An arginine stood beside a tyrosine on one helix of the target, the MobA-like NTP transferase domain-containing protein from Paenibacillus. Together with a nearby stretch rich in leucine and proline, the pair formed part of the site for an 80-residue minibinder. All structures and binding outcomes here came from computation, and none was measured.

Target sequence: MSKRRAESGDVWALILAGGASRRMGEPKLLLPAPRGNLLQQTMHQVLAAGNVQMAVITAEGGPLRQEDTENVPAEWLTTSQAKRGLGASLAAGVRQLEARYAPAAIQIILGDQPEISPDAIRQVTEVFIQTGAKIVQARYDDRPAHPVLFAAPLFPELTKLDGDVGAKELLQQYREQIVEVKIFGNAPRDIDTPEEYARYRESAFSKI

Starting binder sequence: LKRFGDISEEFAEFVVEEFSEAIELGMPFSRSQVELFLHSYYKVKEMKDVDPELRRRAEENKRRLEERYPRIVRRFERRL

Predicted structure:
């Protein structure tokens, strides 16, 4: 068997669009954004990177429908485990992508981060392709944050995740193997509260 | 109605207040966004201790949504 370097077609961005939010819940991703809704805006940032395949995972039977992201190409995945938390959704998404496409790596992106940098997504993918690192993470001026890429040898660890804790403990366990990619600017804002959305909306729509 | 589950009173109040101006100005919304706004309106309508100004905005929002999206509103209300 010949060993090949991974190509961009082998790398997936998995957008986590399910899970429990104490303040606003899953319907928040339907709130208006310049490209339609918050989820669509996040998906457009991934699309703009240009070097990844895209999947969205959301709760089976939840408020989000594939039609709400019409005109943005992505694999639409669902899980019955979304109510268990972010970790369960991540594990389910990794399992489904592994089974269908056998990706070389998966980048994790949060659906409530509509300002995520396409440049960060692109560079994290490029560094993985060049180095074969097991973990590649964006390092912003203020902190490390998403996107975070995990190579296929770590998918078994990702599929064991459960509850509302994402990959945080896994990142701590493998901290010596994380390759950081410097990204200028601040980490993308989460939109978890009404005040955070109002601030986002005011800035996002005023720049048009 | 069951699509969005039991949204919180706080989230419903937020939606009514946050989007009242955009609705007034005629910003276009998707069908799912209109349904979320309607769901929020009915949640606020059922609340007992609502600021009268917020209740007035909710009623005005509803009136404008009926005018602009009558088929969506009728379909939504048949399922209440």
């Amino acid at each position: 068997m010949s060993k090949r370097r991974a190509e961009s077609g082998d790398v997936w961005a998995l957008i986590l669009a399910g899970g429990a939010s104490r303040r606003m819940g899953e319907p928040k991703l339907l709130l208006p954004a310049p490209r339609g809704n918050l989820l669509q805006q996040t998906m457009h940032q991934v699309l703009a990177a240009g070097n990844v395949q895209m999947a969205v995972i959301t709760a089976e039977g939840g408020p989000l429908r594939q039609e709400d992201t019409e005109n943005v190409p992505a694999e639409w995945l669902t899980t019955s485990q979304a109510k268990r938390g972010l970790g369960a959704s991540l594990a389910a998404g990794v399992r489904q992508l592994e089974a269908r496409y056998a990706p070389a790596a998966i980048q994790i992106i949060l659906g409530d981060q509509p300002e995520i940098s396409p440049d960060a997504i692109r560079q994290v993918t490029e560094v993985f392709i060049q180095t074969g690192a097991k973990i590649v993470q964006a390092r912003y001026d203020d902190r490390p944050a998403h996107p975070v890429l995990f190579a296929a040898p770590l998918f078994p660890e990702l599929t064991k995740l459960d509850g509302d804790v994402g990959a945080k403990e896994l990142l701590q366990q493998y901290r010596e193997q994380i390759v950081e990619v410097k990204i200028f600017g601040n980490a993308p804002r989460d939109i978890d509260t009404p005040e955070e959305y109002a601030r986002y909306r005011e800035s996002a729509f005023s720049k048009i | 109605l069951k699509r969005f589950g039991d949204i919180s009173e706080e989230f419903a109040e937020f939606v009514v207040e946050e989007f009242s101006e955009a609705i007034e100005l005629g910003m276009p919304f998707s069908r799912s966004q209109v349904e979320l706004f309607l769901h929020s309106y009915y949640k606020v309508k059922e609340m007992k201790d609502v600021d009268p100004e917020l209740r007035r905005r909710a009623e005005e929002n509803k009136r404008r949504l009926e005018e602009r999206y009558p088929r969506i509103v009728r379909r939504f209300e048949r399922r209440l």

The first step substituted F to W at position 19, in the binder's first helix, where phenylalanine had rested against the target's L31, P32, Y197 and R201. Computed binding went down. Tryptophan kept only L31 and P32, suggesting that its larger ring fitted this space less well.

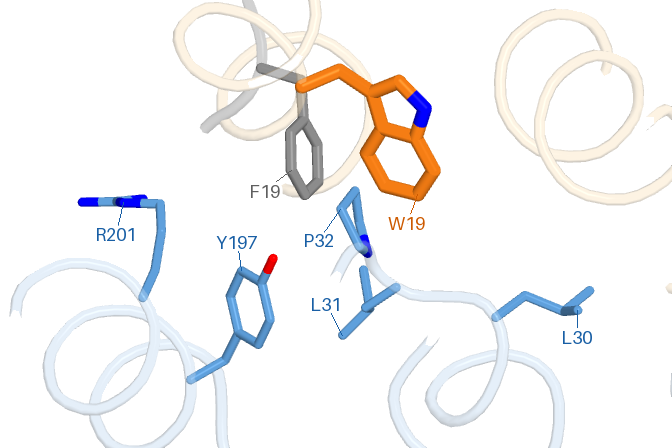
F to W at position 19, with the old side chain gray, the new one orange, and target residues L31, P32, Y197 and R201 blue. The close-ups each come from a single predicted structure, whose polar contacts are dashed; a bond that most other predictions lack is treated as absent in the text.

Next came E to K at position 18, whose glutamate had touched the target's Y197 and formed a salt bridge and a backbone hydrogen bond with R201. The substitution was predicted to be strongly deleterious. Lysine retained only Y197, and a long, positive side chain was probably ill suited to a place beside arginine.

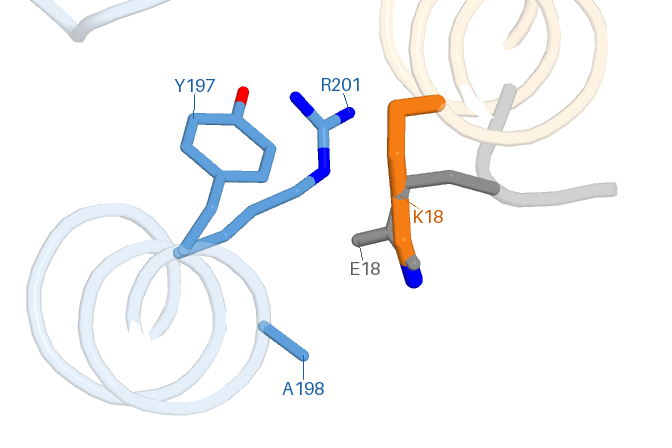
E to K at position 18, near target residues Y197, A198 and R201.

One step combined F to Y at position 4, F to L at position 19 and Q to M at position 33. Binder F4 had covered the target's P27, L30 and P63, F19 had spanned L31, P32, Y197 and R201, and Q33 had touched P32 and hydrogen-bonded to the backbone of L30 and G36. The variant came out far behind in the prediction. Tyrosine traded P27 and L30 for a hydrogen bond to target R65, while leucine and methionine each touched only P32. Lost packing and lost backbone bonds could both have contributed.

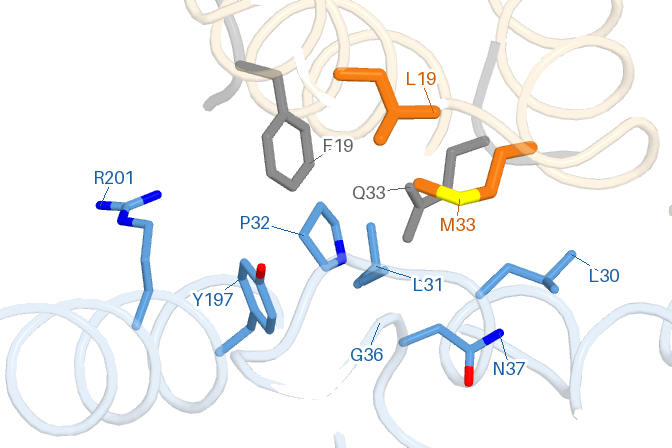
Q to M at position 33 and F to L at position 19, with target L30, P32, G36 and Y197.

F to L at position 19 was also tried with A to Y at position 22 and S to F at position 32. Binder F19 had the same partners as before, A22 had grazed target R201, and S32 had touched target L30 and hydrogen-bonded to D68. Computed binding fell steeply. Tyrosine reached the target's P32, Y197 and R201, but leucine made no steady contact, and the new phenylalanine lay against R65, E67 and D68 without the hydrogen bond. These losses apparently outweighed the added packing.

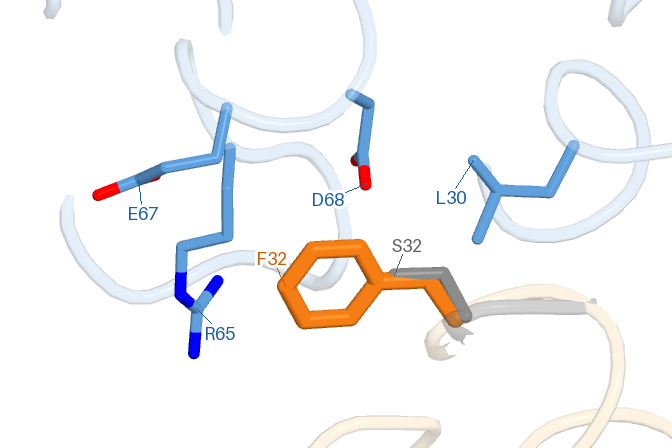
S to F at position 32, among target residues L30, R65, E67 and D68.

F to L at position 14 replaced a first-helix ring that had leaned on the target's P194 and Y197. This was predicted to be beneficial, and the variant became the parent sequence. Leucine held both partners and reached target L31, while binder E10 gained target P194 and binder F11 gained K28. The smaller side chain may have let the helix settle better, although binder F19 lost some packing.

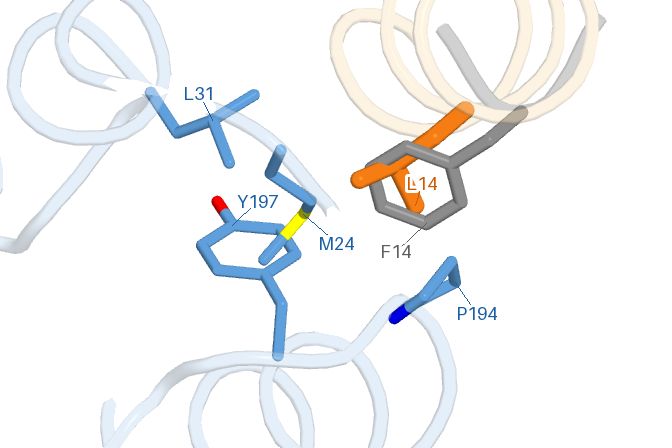
F to L at position 14, with target residues L31, P194 and Y197.

In the loop after that helix, M to S at position 27 altered a residue that had lain against the target's F205. The substitution was predicted to diminish binding. Serine found no steady partner, and binder L25 also lost F205, so a greasy side chain here probably helped cover that ring.

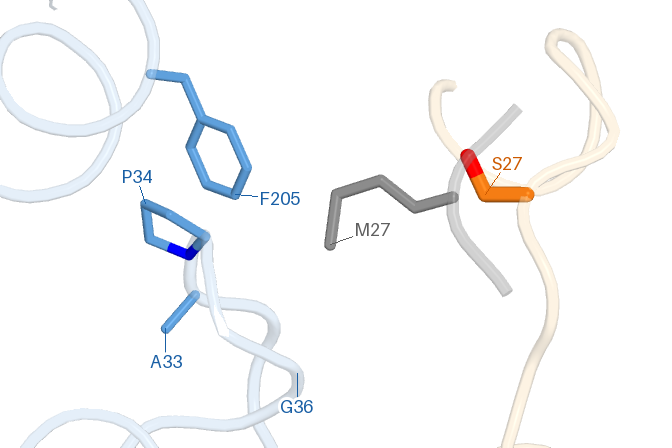
M to S at position 27, near target residues A33, P34 and F205.

V to F at position 44 concerned a second-helix residue with no steady target contact. Computed binding went up, and the substitution entered the parent sequence. Phenylalanine also stayed clear of the target, and the minor shifts in packing elsewhere did not explain the gain.

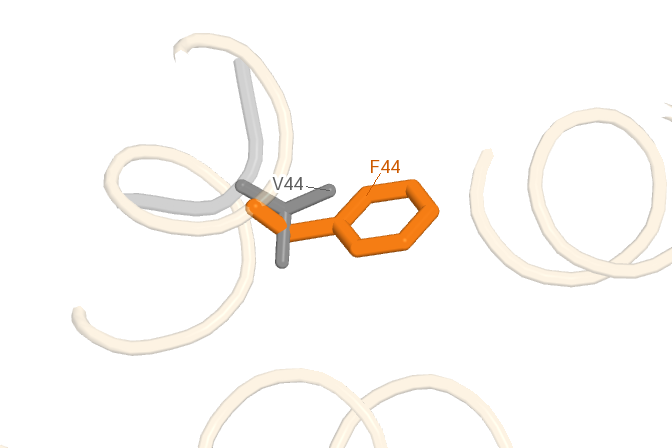
V to F at position 44, with no target residue close enough to be drawn.

S to R at position 32 replaced the serine that had touched target L30 and hydrogen-bonded to D68. The design came out behind in the prediction. Arginine formed a salt bridge with target E67 but approached the like-charged R65, and binder R3 lost its bonds to target P63 and D68. Crowding of this polar patch was a plausible cause.

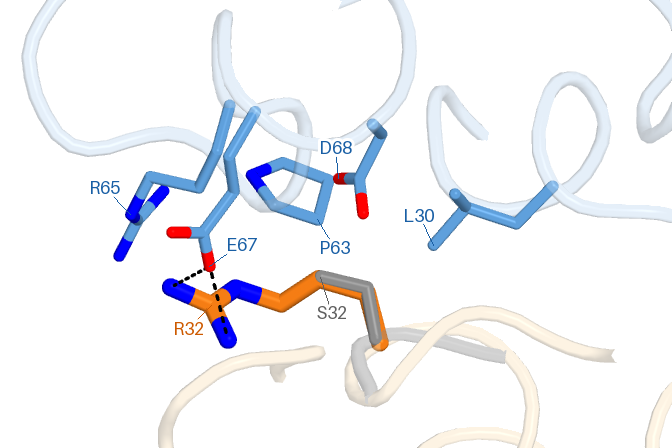
S to R at position 32, with target residues P63, R65, E67 and D68.

E to L at position 18 removed a glutamate that by then touched the target's Y197 and A198 and paired with R201. It was predicted to be severely damaging. Leucine lay against Y197 and R201 with no salt bridge, and its branched bulk may have fitted poorly while offering nothing in place of the charge.

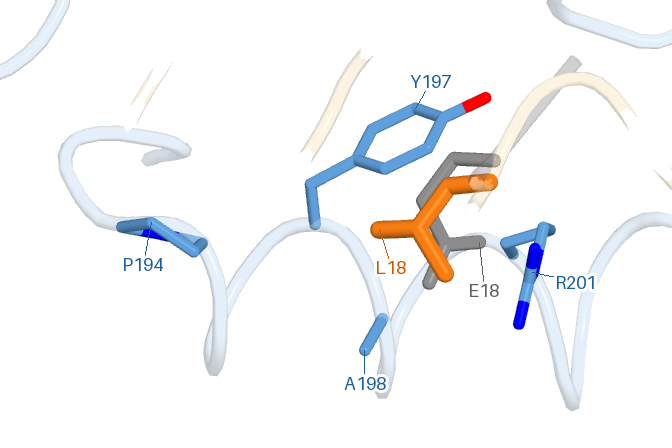
E to L at position 18, beside target residues Y197, A198 and R201.

Another step joined R to F at position 3, E to I at position 18 and S to K at position 30. Binder R3 had engaged the target's P63, R65 and D68, E18 had met Y197, A198 and R201, and S30 had only brushed D68. Computed binding dropped sharply. Phenylalanine scarcely reached the target, isoleucine touched L31, P32 and Y197, and lysine paired with target E70. That new salt bridge apparently could not offset the changes at positions 3 and 18, whose effects were not separated.

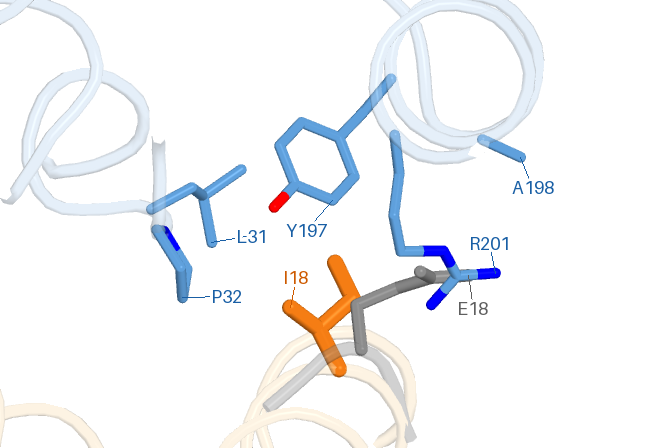
E to I at position 18, with target residues L31, P32, Y197 and R201.

V to A at position 15, E to A at position 18 and P to S at position 28 came together. Binder V15 had grazed target L31, E18 had held Y197, A198 and R201, and P28 had no steady partner. The combination was predicted to boost binding, and all three were carried into the parent sequence. Binder A18 nestled against the target's P32, Y197 and R201, while binder E17 took up a salt bridge to R201 and F19 regained target L31. Positions 15 and 28 gained no contacts. A small residue at position 18 may have allowed a closer fit while its neighbor supplied the charge, though no single substitution could be credited.

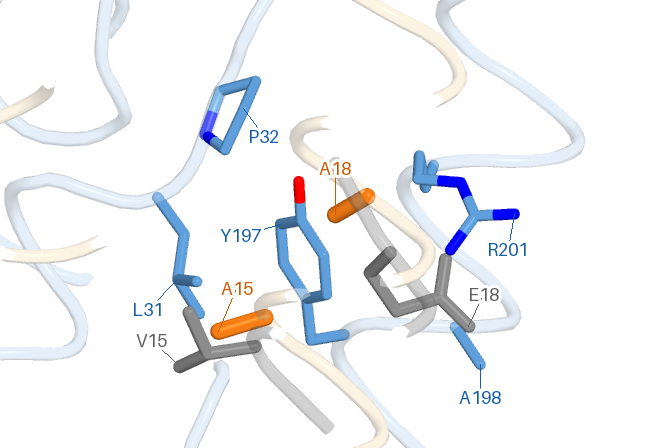
E to A at position 18 and V to A at position 15, with target L31, P32, Y197 and R201.

The following step made F to N at position 4, L to Y at position 14 and A to E at position 18. Binder F4 had covered target P27, L30 and P63, L14 had touched P194 and Y197, and A18 had met P32, Y197 and R201. The prediction placed the variant far behind the parent sequence. Tyrosine hydrogen-bonded to the target backbone at P194 and A198, and glutamate paired with R201 as binder E21 lost that pairing. Asparagine almost let go of the target, a likely but unisolated source of the decline.

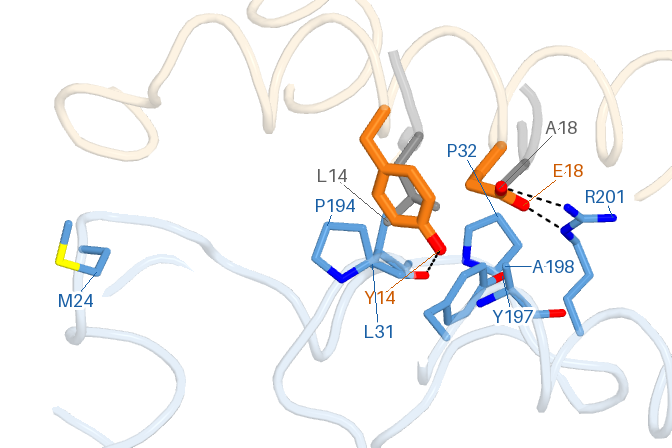
L to Y at position 14 and A to E at position 18, with target P194, Y197, A198 and R201.

F to Y at position 19 added a hydroxyl to the ring that had rested on target L31 and P32. This was predicted to be deleterious. Tyrosine kept only P32, perhaps because the nonpolar surface could not readily accommodate a longer, polar tip.

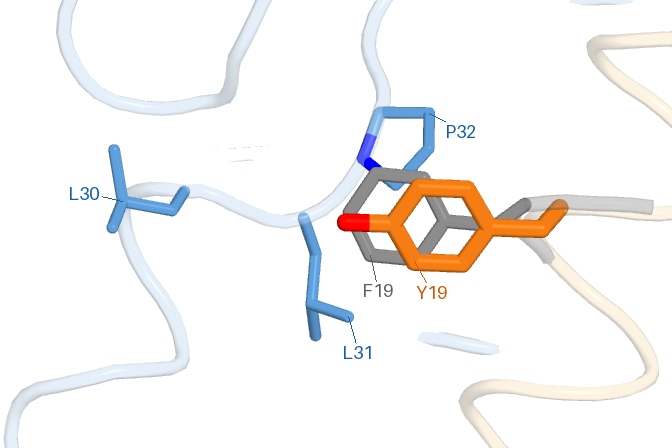
F to Y at position 19, beside target residues L30, L31 and P32.

S to Y at position 32 again replaced the serine that met the target's L30 and D68. Computed binding went down by a wide margin. Tyrosine lay across target R65, E67 and D68 and hydrogen-bonded to E67, but gave up L30 and the bond to D68. The position seemed to suit a small polar residue.

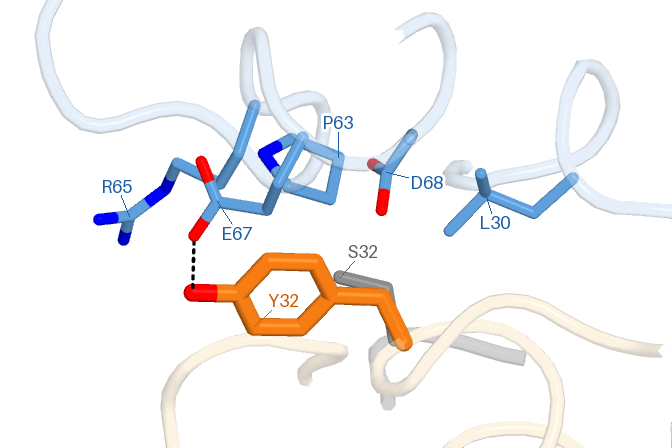
S to Y at position 32, among target residues L30, R65, E67 and D68.

E to S at position 21 removed a first-helix glutamate that had formed a salt bridge with target R201. The substitution was predicted to be neutral, and the parent sequence was retained. Serine hardly reached R201, but binder E17 still paired with it, which may have sufficed.

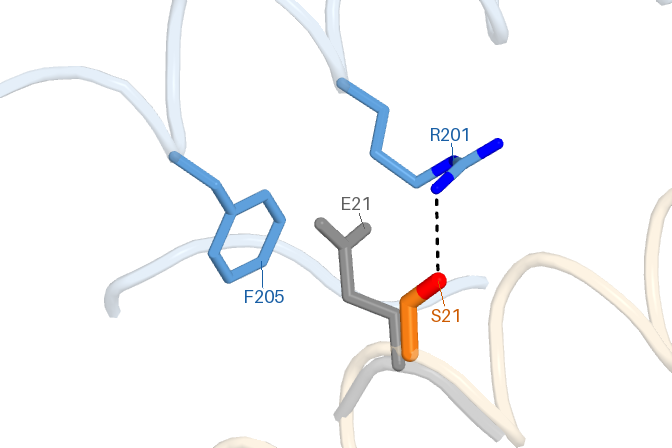
E to S at position 21, near target residues R201 and F205.

Three neighbors then changed: E to W at position 17, A to F at position 18 and F to L at position 19. Binder E17 had paired with target R201, A18 had touched P32, Y197 and R201, and F19 had covered L31 and P32. The set was predicted to diminish binding greatly. Tryptophan had no steady partner, phenylalanine met target Y197, A198 and R201, and leucine kept only P32. Binder L14 also lost target Y197, so bulk at position 18 may have displaced the helix, though any of the three could have contributed.

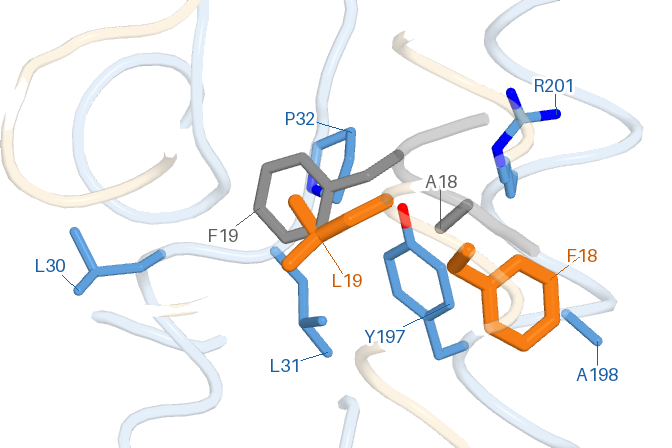
A to F at position 18 and F to L at position 19, with target L31, P32, Y197 and R201.

E to D at position 10 shortened a side chain that had touched the target's P194. Computed binding stayed about level, and the substitution was not kept. Aspartate made no steady contact, suggesting that this peripheral packing mattered little.

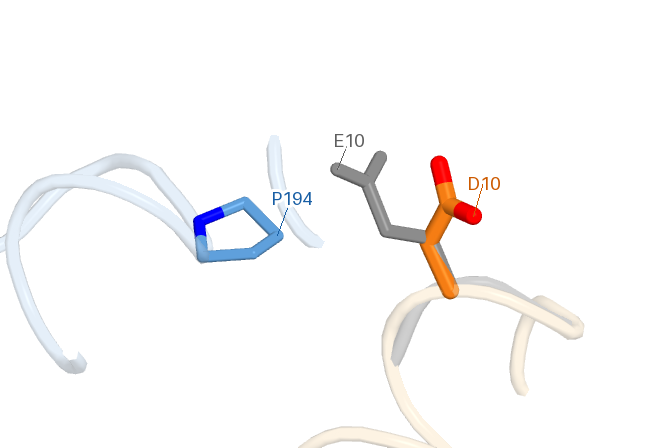
E to D at position 10, near target residue P194.

E to T at position 17 replaced a glutamate that had lain against target R201 in a salt bridge. It was predicted to be tolerated, with no real gain, and the parent sequence stood. Threonine only skimmed R201, whose pairing with binder E21 probably compensated.

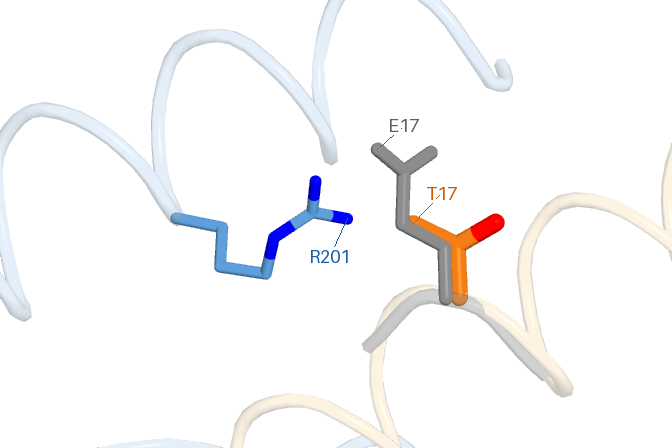
E to T at position 17, beside target residue R201.

The best design carried L14, A15, A18, S28 and F44, and came out far ahead of the start in the prediction, with a confidently modelled interface.

Final binder sequence: LKRFGDISEEFAELAVEAFSEAIELGMSFSRSQVELFLHSYYKFKEMKDVDPELRRRAEENKRRLEERYPRIVRRFERRL

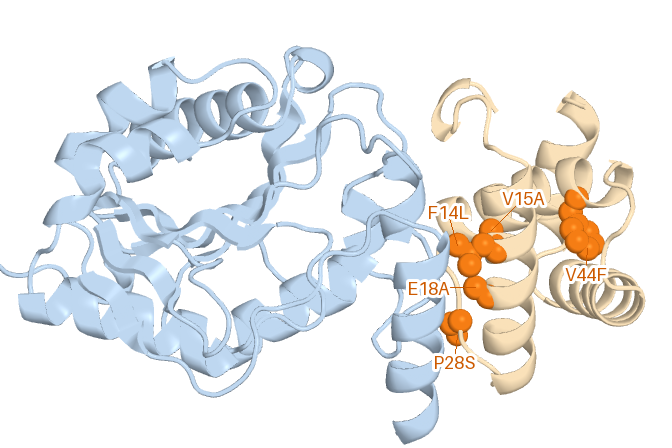
The whole final complex, with the target pale blue, the binder pale orange and side chains that differ from the start as orange spheres.

The predictions favored a binder that covered the target's leucines and prolines with well-fitted nonpolar side chains: F4 on target P27, L30 and P63, the unvaried F11 on M24, P27, K28 and L31, L14 on P194 and Y197, and F19 on L31 and P32. Binder M27 covered target F205. Near target R201, they favored alanine at position 18, as part of a combined change, with a glutamate at position 17 or 21, either of which could be spared alone. On the second helix, they favored the small S32 bonded to target D68 and, away from the interface, F44, while Q33 supplied hydrogen bonds to the target backbone. They argued against long or bulky replacements at positions 18 and 32, against tryptophan, tyrosine and probably leucine at position 19, and against small polar residues at position 27 and probably position 4.